The target is a bacterial L-threonylcarbamoyladenylate synthase.

Target sequence: MDPKSPQLEVVQQACEVLRRGGLVAFPTDTLYALGANALDPAAIERVLTVKGRHHGKPLSVLVPSVEAGAALAASLPDGAQALMRAFWPGALTVVVRASAKIPSVLTAATGTVGLRMPAGAVAQALLAAFAGPIIGTSANKTGAADPADAKTVQKAIGGQIDLVLDGGRVALGVPSTVIDCTAEPARILREGAISRAKLQEKITLA

Starting minibinder sequence: SEKEDEERFKEIVKGGTPEEQLKFLAKILKERGAEKALKYMKRFMKELKGKNEQLYMVAVALYYFFKEQLKKKNQ

Predicted starting complex, target first:
């Protein structure tokens, strides 16, 4: 006869795991994310190991607000700020030059970082309560199927991480759009849930 | 006690952290139930808006997370 699990305790547990350098998979609006403390180099290395890649592509960072995202940028172009205000919370990752506090292993020594304020109640609760930046890469091995539910995540990587938060199926099931704002005009690196046409309503694109 | 809860609530509003806020709400949920926890979440939102945006956003995020969980259980 198991008592009901308190709902807020799962957020506490996830935050504790993250603070200890652990890995948590959790749902966002787009896909399940594999999360870790973005300021912890050892946790970042674990994420890379789980995904099966050592690479020249920077990892993305999830943030609880536009302001928290801006604080992680070395400089924030007007275009990047406009996109953040128009599309966040949502399925847009904005690449900017990274603040010095972001570990080089996260940026893959490029000096850039992708930032996103995700939608979704679980992601927003976790980000707010952790009160720090969380890595947000897809919760799968590189090249594998998009992780849209907790069963897919458990099967693919559950044995290699510390916690999977089951929030059911994600709303979108496709990755975020990634736009590079490190130069003018900005350029789309990956078209995902947000179309080029929608982005062009707000800024000039390459 | 409820008096101690109220004193703790006021301390957090004055200068607490997101971790303290979450721990408090989890304790209220466990000891006082869901309705009291929701009331404290709403009180945090009212008291913190315009004063402490970080803690305000924690309260908002936890409120909608908790309501979403309750909605799923009632289906």
């Amino acid at each position: 006869m198991d008592p009901k699990s308190p709902q807020l305790e799962v957020v506490q547990q996830a935050c504790e795991v993250l603070r200890r350098g652990g890995l948590v998979a959790f749902p966002t609006d787009t896909l399940y994310a594999l999360g870790a403390n973005a300021l912890d180099p050892a946790a970042i290395e674990r994420v890379l190991t789980v995904k099966g890649r050592h690479h020249g592509k920077p990892l993305s960072v999830l943030v609880p607000s536009v302001e928290a995202g801006a604080a992680l940028a070395a400089s924030l172009p007007d275009g990047a700020q406009a996109l953040m205000r128009a599309f966040w919370p949502g399925a847009l990752t904005v690449v900017v030059r990274a603040s010095a506090k972001i570990p080089s292993v996260l940026t893959a020594a490029t000096g850039t970082v992708g930032l996103r304020m995700p939608a979704g109640a679980v992601a927003q609760a976790l980000l707010a309560a952790f009160a720090g930046p969380i890595i947000g890469t897809s919760a799968n091995k590189t090249g594998a199927a998009d992780p849209a539910d907790a069963k897919t995540v458990q099967k693919a990587i559950g044995g290699q991480i510390d916690l999977v938060l089951d929030g059911g199926r994600v709303a979108l099931g496709v990755p975020s759009t990634v736009i590079d704002c490190t130069a003018e005009p900005a350029r789309i690196l990956r078209e995902g849930a947000i179309s080029r046409a929608k982005l062009q309503e707000k800024i000039t694109l390459a | 006690s409820e008096k101690e809860d109220e004193e703790r609530f006021k301390e957090i509003v004055k200068g607490g952290t997101p971790e303290e806020q979450l721990k408090f709400l989890a304790k209220i949920l466990k000891e006082r139930g869901a309705e009291k926890a929701l009331k404290y979440m709403k009180r945090f939102m009212k008291e913190l808006k315009g004063k402490n945006e970080q803690l305000y956003m924690v309260a908002v995020a936890l409120y909608y997370f908790f309501k979403e969980q309750l909605k799923k259980k009632n289906q």

Every structure and outcome here is a computational prediction, and none comes from an experiment.

Q: Does K23T make the binder less effective at binding the target?

A: No, it is predicted to be about equally effective. On binder helix 2, K23 only grazes target Q12, while threonine forms a hydrogen bond with it. That bond may merely replace one with water. The starting design remains the template, meaning the best design so far, on which the next step builds.

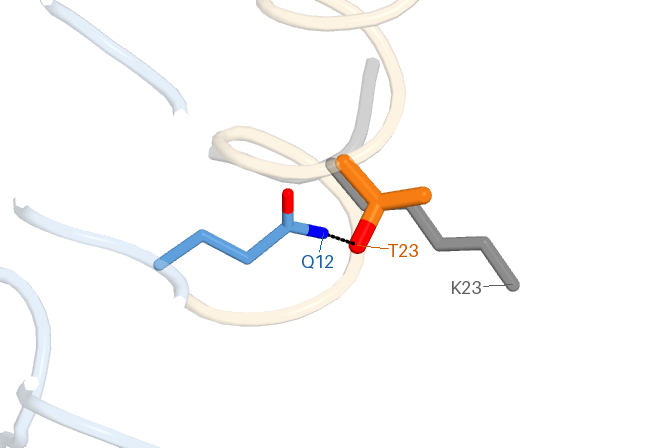
K23T beside target Q12, with the old side chain in gray, the new one in orange and the target in blue. Only one of the repeated predictions is pictured each time, with dashes for its possible hydrogen bonds; the text goes by what most predictions agree on, which may be fewer bonds.

Q: What would you expect A26Q to do to the strength of binding?

A: Probably weaken it greatly. Binder A26, on helix 2, sits just within reach of target L8 and Q12. With glutamine there, no reliable bound arrangement emerges, which suggests too little room for a longer side chain. The template keeps A26.

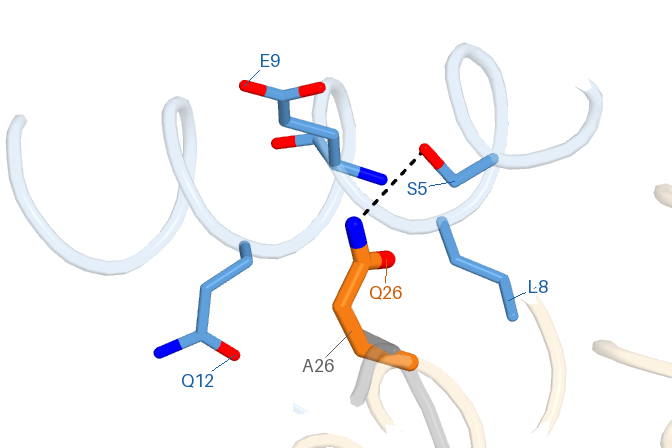
A26Q with target S5, L8, E9 and Q12.

Q: How is A61L expected to bind relative to the template?

A: Binding is predicted to be severely impaired. Binder A61, on helix 4, rests against target Q124, and the leucine variant cannot be placed on the target with confidence. Leucine offers more nonpolar surface, but it may hold closely fitted helices apart. A61 stays.

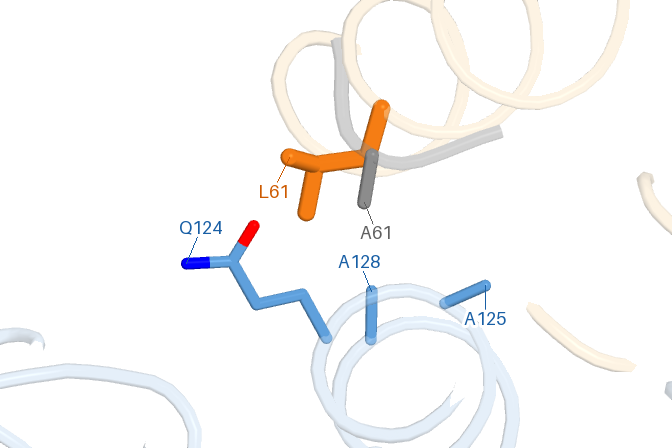
A61L with target Q124, A125 and A128.

Q: Could L22V strengthen the binder's hold on the target?

A: No, it is predicted to reduce binding sharply. Binder L22 reaches from helix 2 to target V11 and Q12, whereas the valine variant has no dependable binding position. Valine is also hydrophobic, but it is shorter and branches nearer the backbone, so it probably cannot fill the same space. L22 is retained.

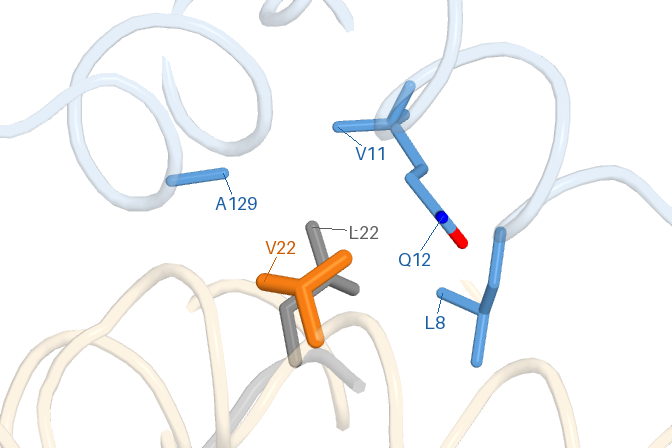
L22V with target L8, V11, Q12 and A129.

Q: What is the call on E68R: keep, cut, or indifferent?

A: Cut; predicted binding is far worse. Binder E68, on helix 4, lies against target A121, and arginine leaves the complex uncertain. The change reverses the charge and adds length, but a contact with alanine does not explain so large a loss.

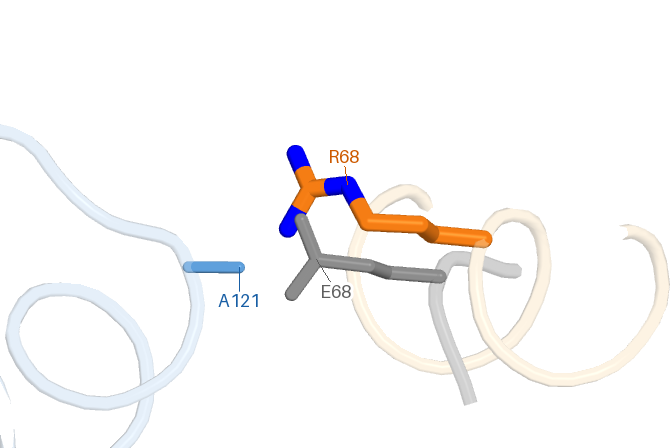
E68R laid onto the template's pose, near target A121.

Q: Should the E19D/F65N variant bind worse than the template?

A: Yes, it is expected to bind far worse. Binder E19, on helix 2, forms a salt bridge with target R19, and binder F65, on helix 4, nestles among target Q7, L8, V11, A121, V122 and A125. The variant finds no convincing fit and is dropped. Aspartate shortens the acid's reach, and asparagine puts a small polar group on a largely nonpolar patch, so either could be responsible.

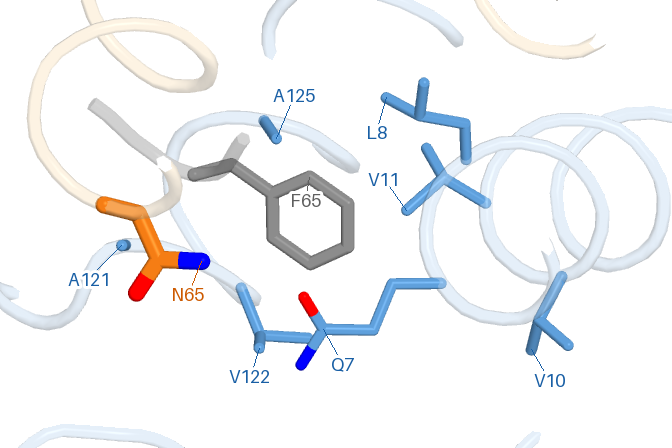
F65N with target Q7, L8, V10, V11, A121, V122 and A125.

Q: Does L22Y/L70E make the binder less effective?

A: Yes, much less effective in the prediction. In the template, L22 meets target V11 and Q12, while L70, on helix 4, only brushes target Q7. The variant's placement is too doubtful to give new contacts. Tyrosine may be too bulky for the leucine site, though its effect cannot be separated from that of the added charge. Neither change is kept.

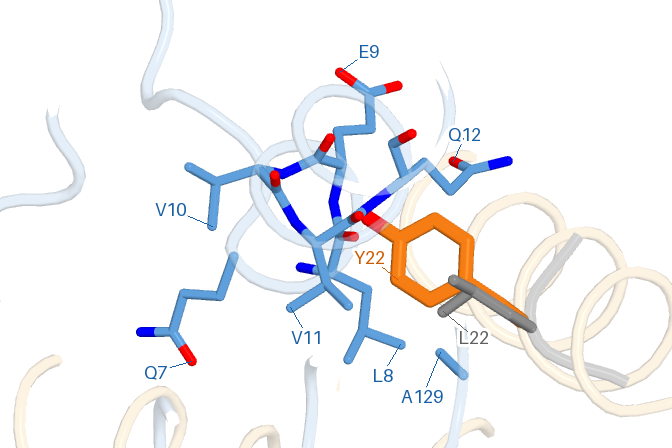
L22Y laid onto the template's pose, with target Q7, L8, E9, V10, V11, Q12 and A129.

Q: What, if anything, would you expect K67E/Q69M to do to binding strength?

A: Probably weaken it a great deal. On binder helix 4, K67 has no lasting contact with the target, but Q69 leans on target Q7 and makes a backbone hydrogen bond to it. No clear complex is predicted for the variant. Losing the polar amide beside Q7 may matter, as may the charge reversal at 67. The template is unchanged.

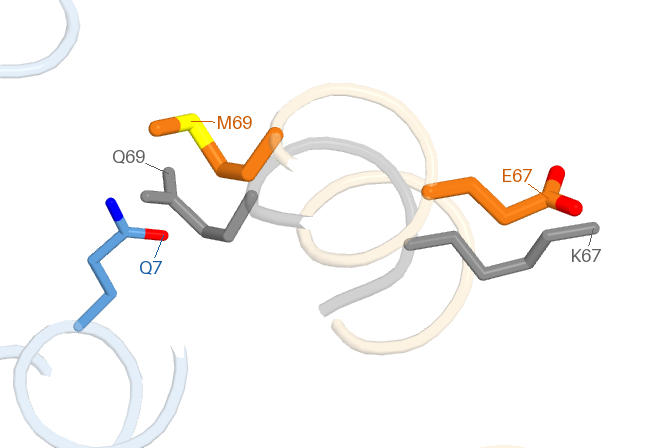
K67E/Q69M with target Q7.

Q: What is the expected outcome of A61E relative to the template?

A: Computed binding is much impaired. The contact between binder A61 and target Q124 gives way to an ill-defined complex. Since leucine and glutamate both fare badly despite their different chemistry, size is the likelier problem. Alanine stays.

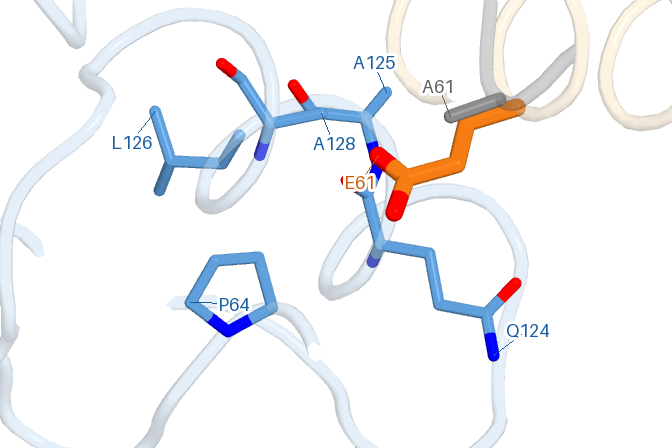
A61E laid onto the template's pose, with target P64, Q124, A125, L126 and A128.

Q: Could A26H boost predicted binding?

A: No, it is expected to lower binding steeply. Histidine puts a ring where the binder's methyl group skims target L8 and Q12, and the binder no longer settles reliably on the target. As with glutamine, crowding is a plausible cause: a light contact need not mean spare room. The change is discarded.

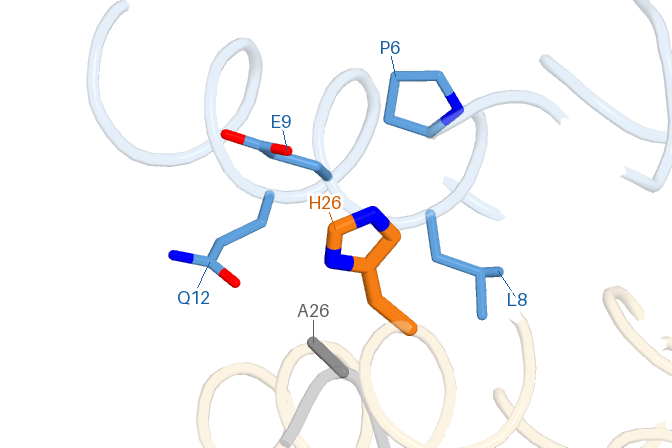
A26H with target P6, L8, E9 and Q12.

Q: Keep, cut, or indifferent: which fits E19D/Q69L?

A: Cut; modelled binding worsens greatly. In the template, E19 pairs with target R19 and Q69 lies against target Q7, but the variant's contacts cannot be trusted. A shorter acid or the loss of the amide could each do harm, and this step does not distinguish them.

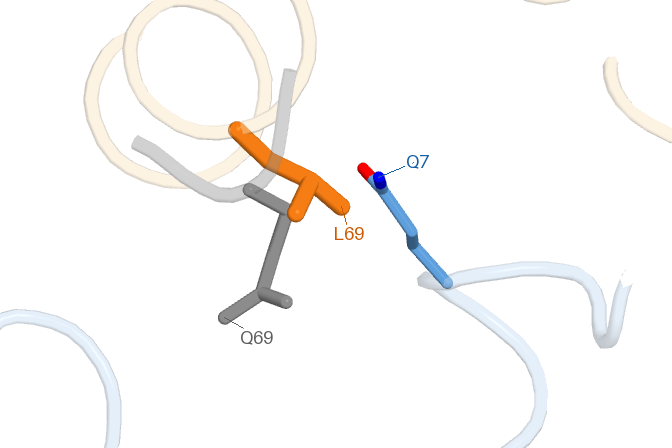
Q69L laid onto the template's pose, beside target Q7.

Q: Should E19Q/L29M bind the target worse than the template does?

A: Yes, far worse, by prediction. Glutamine removes the binder charge that pairs with target R19, while methionine replaces L29, on binder helix 2, with a more flexible partner for target L8. No credible binding mode results. The missing salt bridge is a reasonable suspect, but the two changes are not tested apart. Both are left behind.

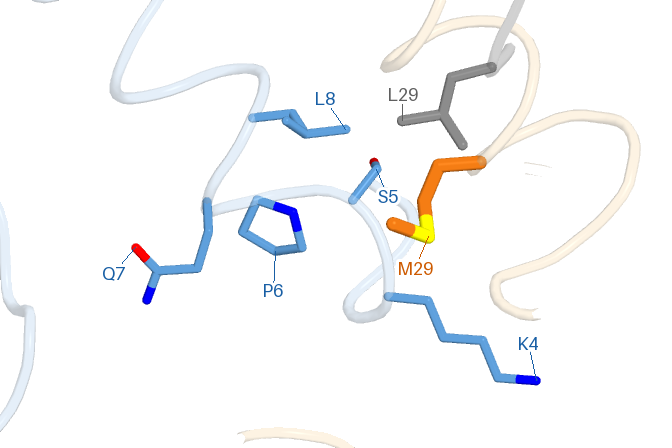
L29M with target K4, S5, P6, Q7 and L8.

Q: How should V58R compare with the template in binding?

A: It is expected to be heavily impaired. Binder V58, on helix 4, makes a compact nonpolar contact with target A128. With arginine, the binder's position becomes uncertain, perhaps because a long, charged side chain is hard to accommodate there. V58 remains.

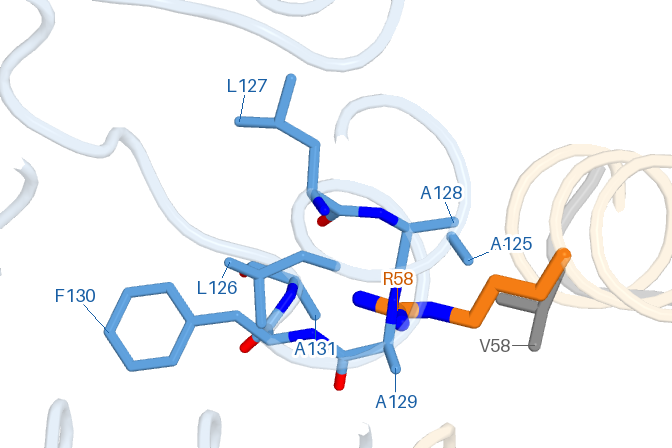
V58R laid onto the template's pose, with target A125, L126, L127, A128, A129, F130 and A131.

Q: Could Y64N/K73A tighten modelled binding to the target?

A: Yes, it is predicted to boost binding greatly. Both positions lie on binder helix 4. N64, like the tyrosine before it, hardly reaches target A121, and A73 gives up the lysine's faint contacts with target K4 and S5. Elsewhere, binder E19 now packs against its salt-bridge partner, target R19. Removing a positive charge near target K4 might ease repulsion, but the contacts do not account for so large a gain, and neither change can be credited alone. This variant becomes the template.

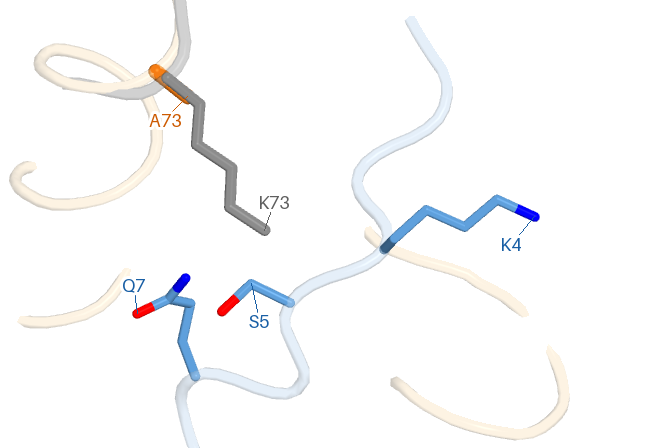
K73A with target K4, S5 and Q7.

Q: What is the call on F66L: keep, cut, or indifferent?

A: Keep; predicted binding improves. On binder helix 4, F66 presses on target Q7 and L8, whereas leucine only grazes target P6. Binder L29 gains contact with target Q7, binder F65 trades target Q7 and A121 for V10, and binder E19 loses its extra packing on target R19. A smaller side chain may let its neighbors settle more comfortably, though the contacts give no clear reason. F66L joins the template.

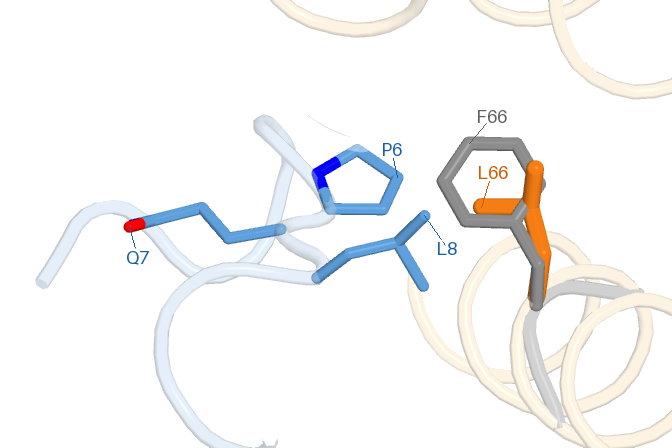
F66L with target P6, Q7 and L8.

Q: Should the L29G variant bind worse than the template?

A: No, it is expected to bind about the same. The leucine's packing against target Q7 and L8 disappears, but G29 forms a backbone-to-backbone hydrogen bond with target S5, and binder A34 forms another with target P3. Binder K30 and E19 gain packing on target E9 and R19, respectively, while binder F65 and L70 let go of target V10 and P6. The gains seem to offset the losses, and the template keeps L29.

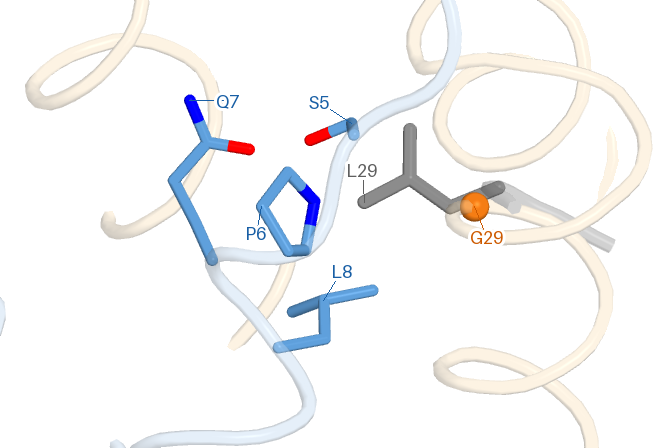
L29G with target S5, P6, Q7 and L8.

Q: Does L29E render the binder less effective?

A: No, it is predicted to be more effective. Glutamate preserves the leucine's contacts with target Q7 and L8, adds target P6, and hydrogen-bonds to the backbone of Q7 and L8. These two lie at the start of a target helix, where free backbone NH groups suit an acidic partner, so E29 plausibly caps that helix. Binder K30 also gains target P6 and binder L62 gains target L8 and A125, while binder F65 and L70 lose target V10 and P6, respectively. L29E enters the template.

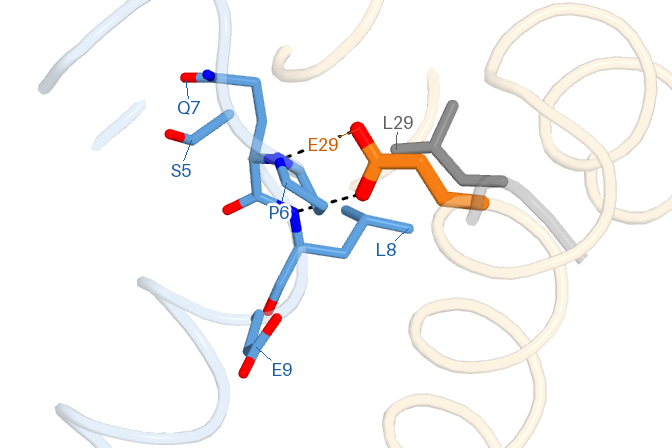
L29E with target S5, P6, Q7, L8 and E9.

Q: What would you expect N64F to do to binding strength?

A: Probably next to nothing. Asparagine and phenylalanine at binder position 64 both make only glancing contact with target A121. That a ring can return without apparent cost suggests a tolerant position at the edge of the interface. The template keeps N64.

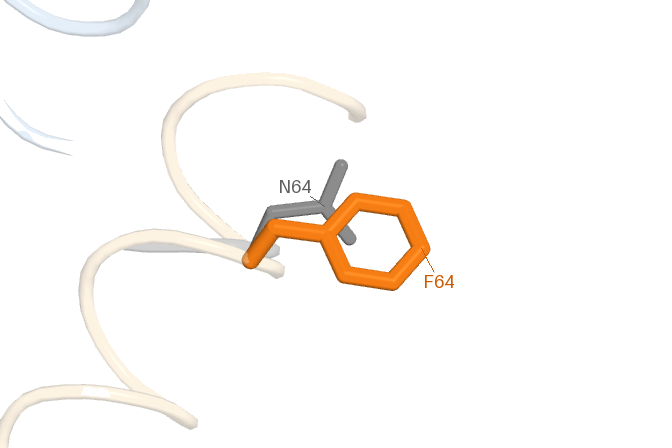
N64F, with no target residue close enough to be drawn.

The best design overall carries L29E/Y64N/F66L/K73A. It is predicted to bind far better than the starting design, and its interface is modelled with confidence.

Final sequence: SEKEDEERFKEIVKGGTPEEQLKFLAKIEKERGAEKALKYMKRFMKELKGKNEQLYMVAVALYNFLKEQLKKANQ

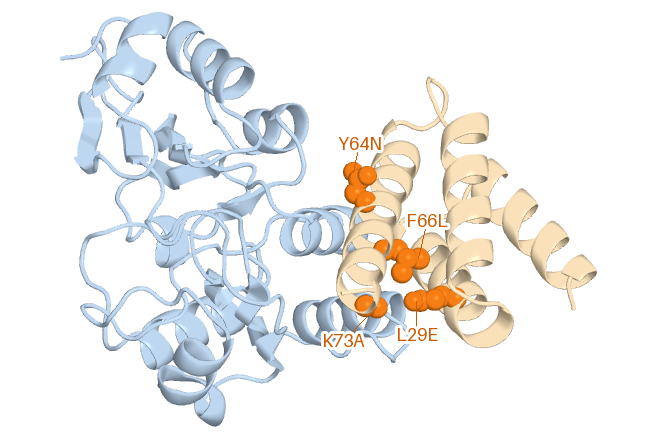
The final complex, with the target in pale blue, the binder in pale orange and the side chains that differ from the start as orange spheres.

For this target, the predictions favor a closely fitted nonpolar center supplied mainly by binder helices 2 and 4. Leucine suits position 22, against target V11 and Q12, and valine suits 58, against target A128. Small alanines suit 26 and 61, facing target L8 and Q124. The ring of binder F65 spans the target helices bearing L8 and A125, although it is never changed alone. Binder P18, M41 and L62 add further packing, and leucine is preferred to phenylalanine at 66.

Around that center, the predictions favor well-placed polar groups, notably glutamate at binder position 29 to bond with the backbone of target Q7 and L8. The best design also retains E19 paired with target R19, E68 against target A121, Q69 against target Q7, and K72 bonded to the backbone of target G167. The evidence for E19 and Q69 comes from paired changes, and K72 is untested. Y64N/K73A is favored as a pair, while positions 23 and 64 tolerate the single changes tried.

The predictions argue against larger side chains at binder positions 26 and 61, valine at 22, and arginine at 58 or 68. They also counsel caution in replacing E19, F65 or Q69, or putting tyrosine at 22, since every pair that includes such a change is expected to bind far worse.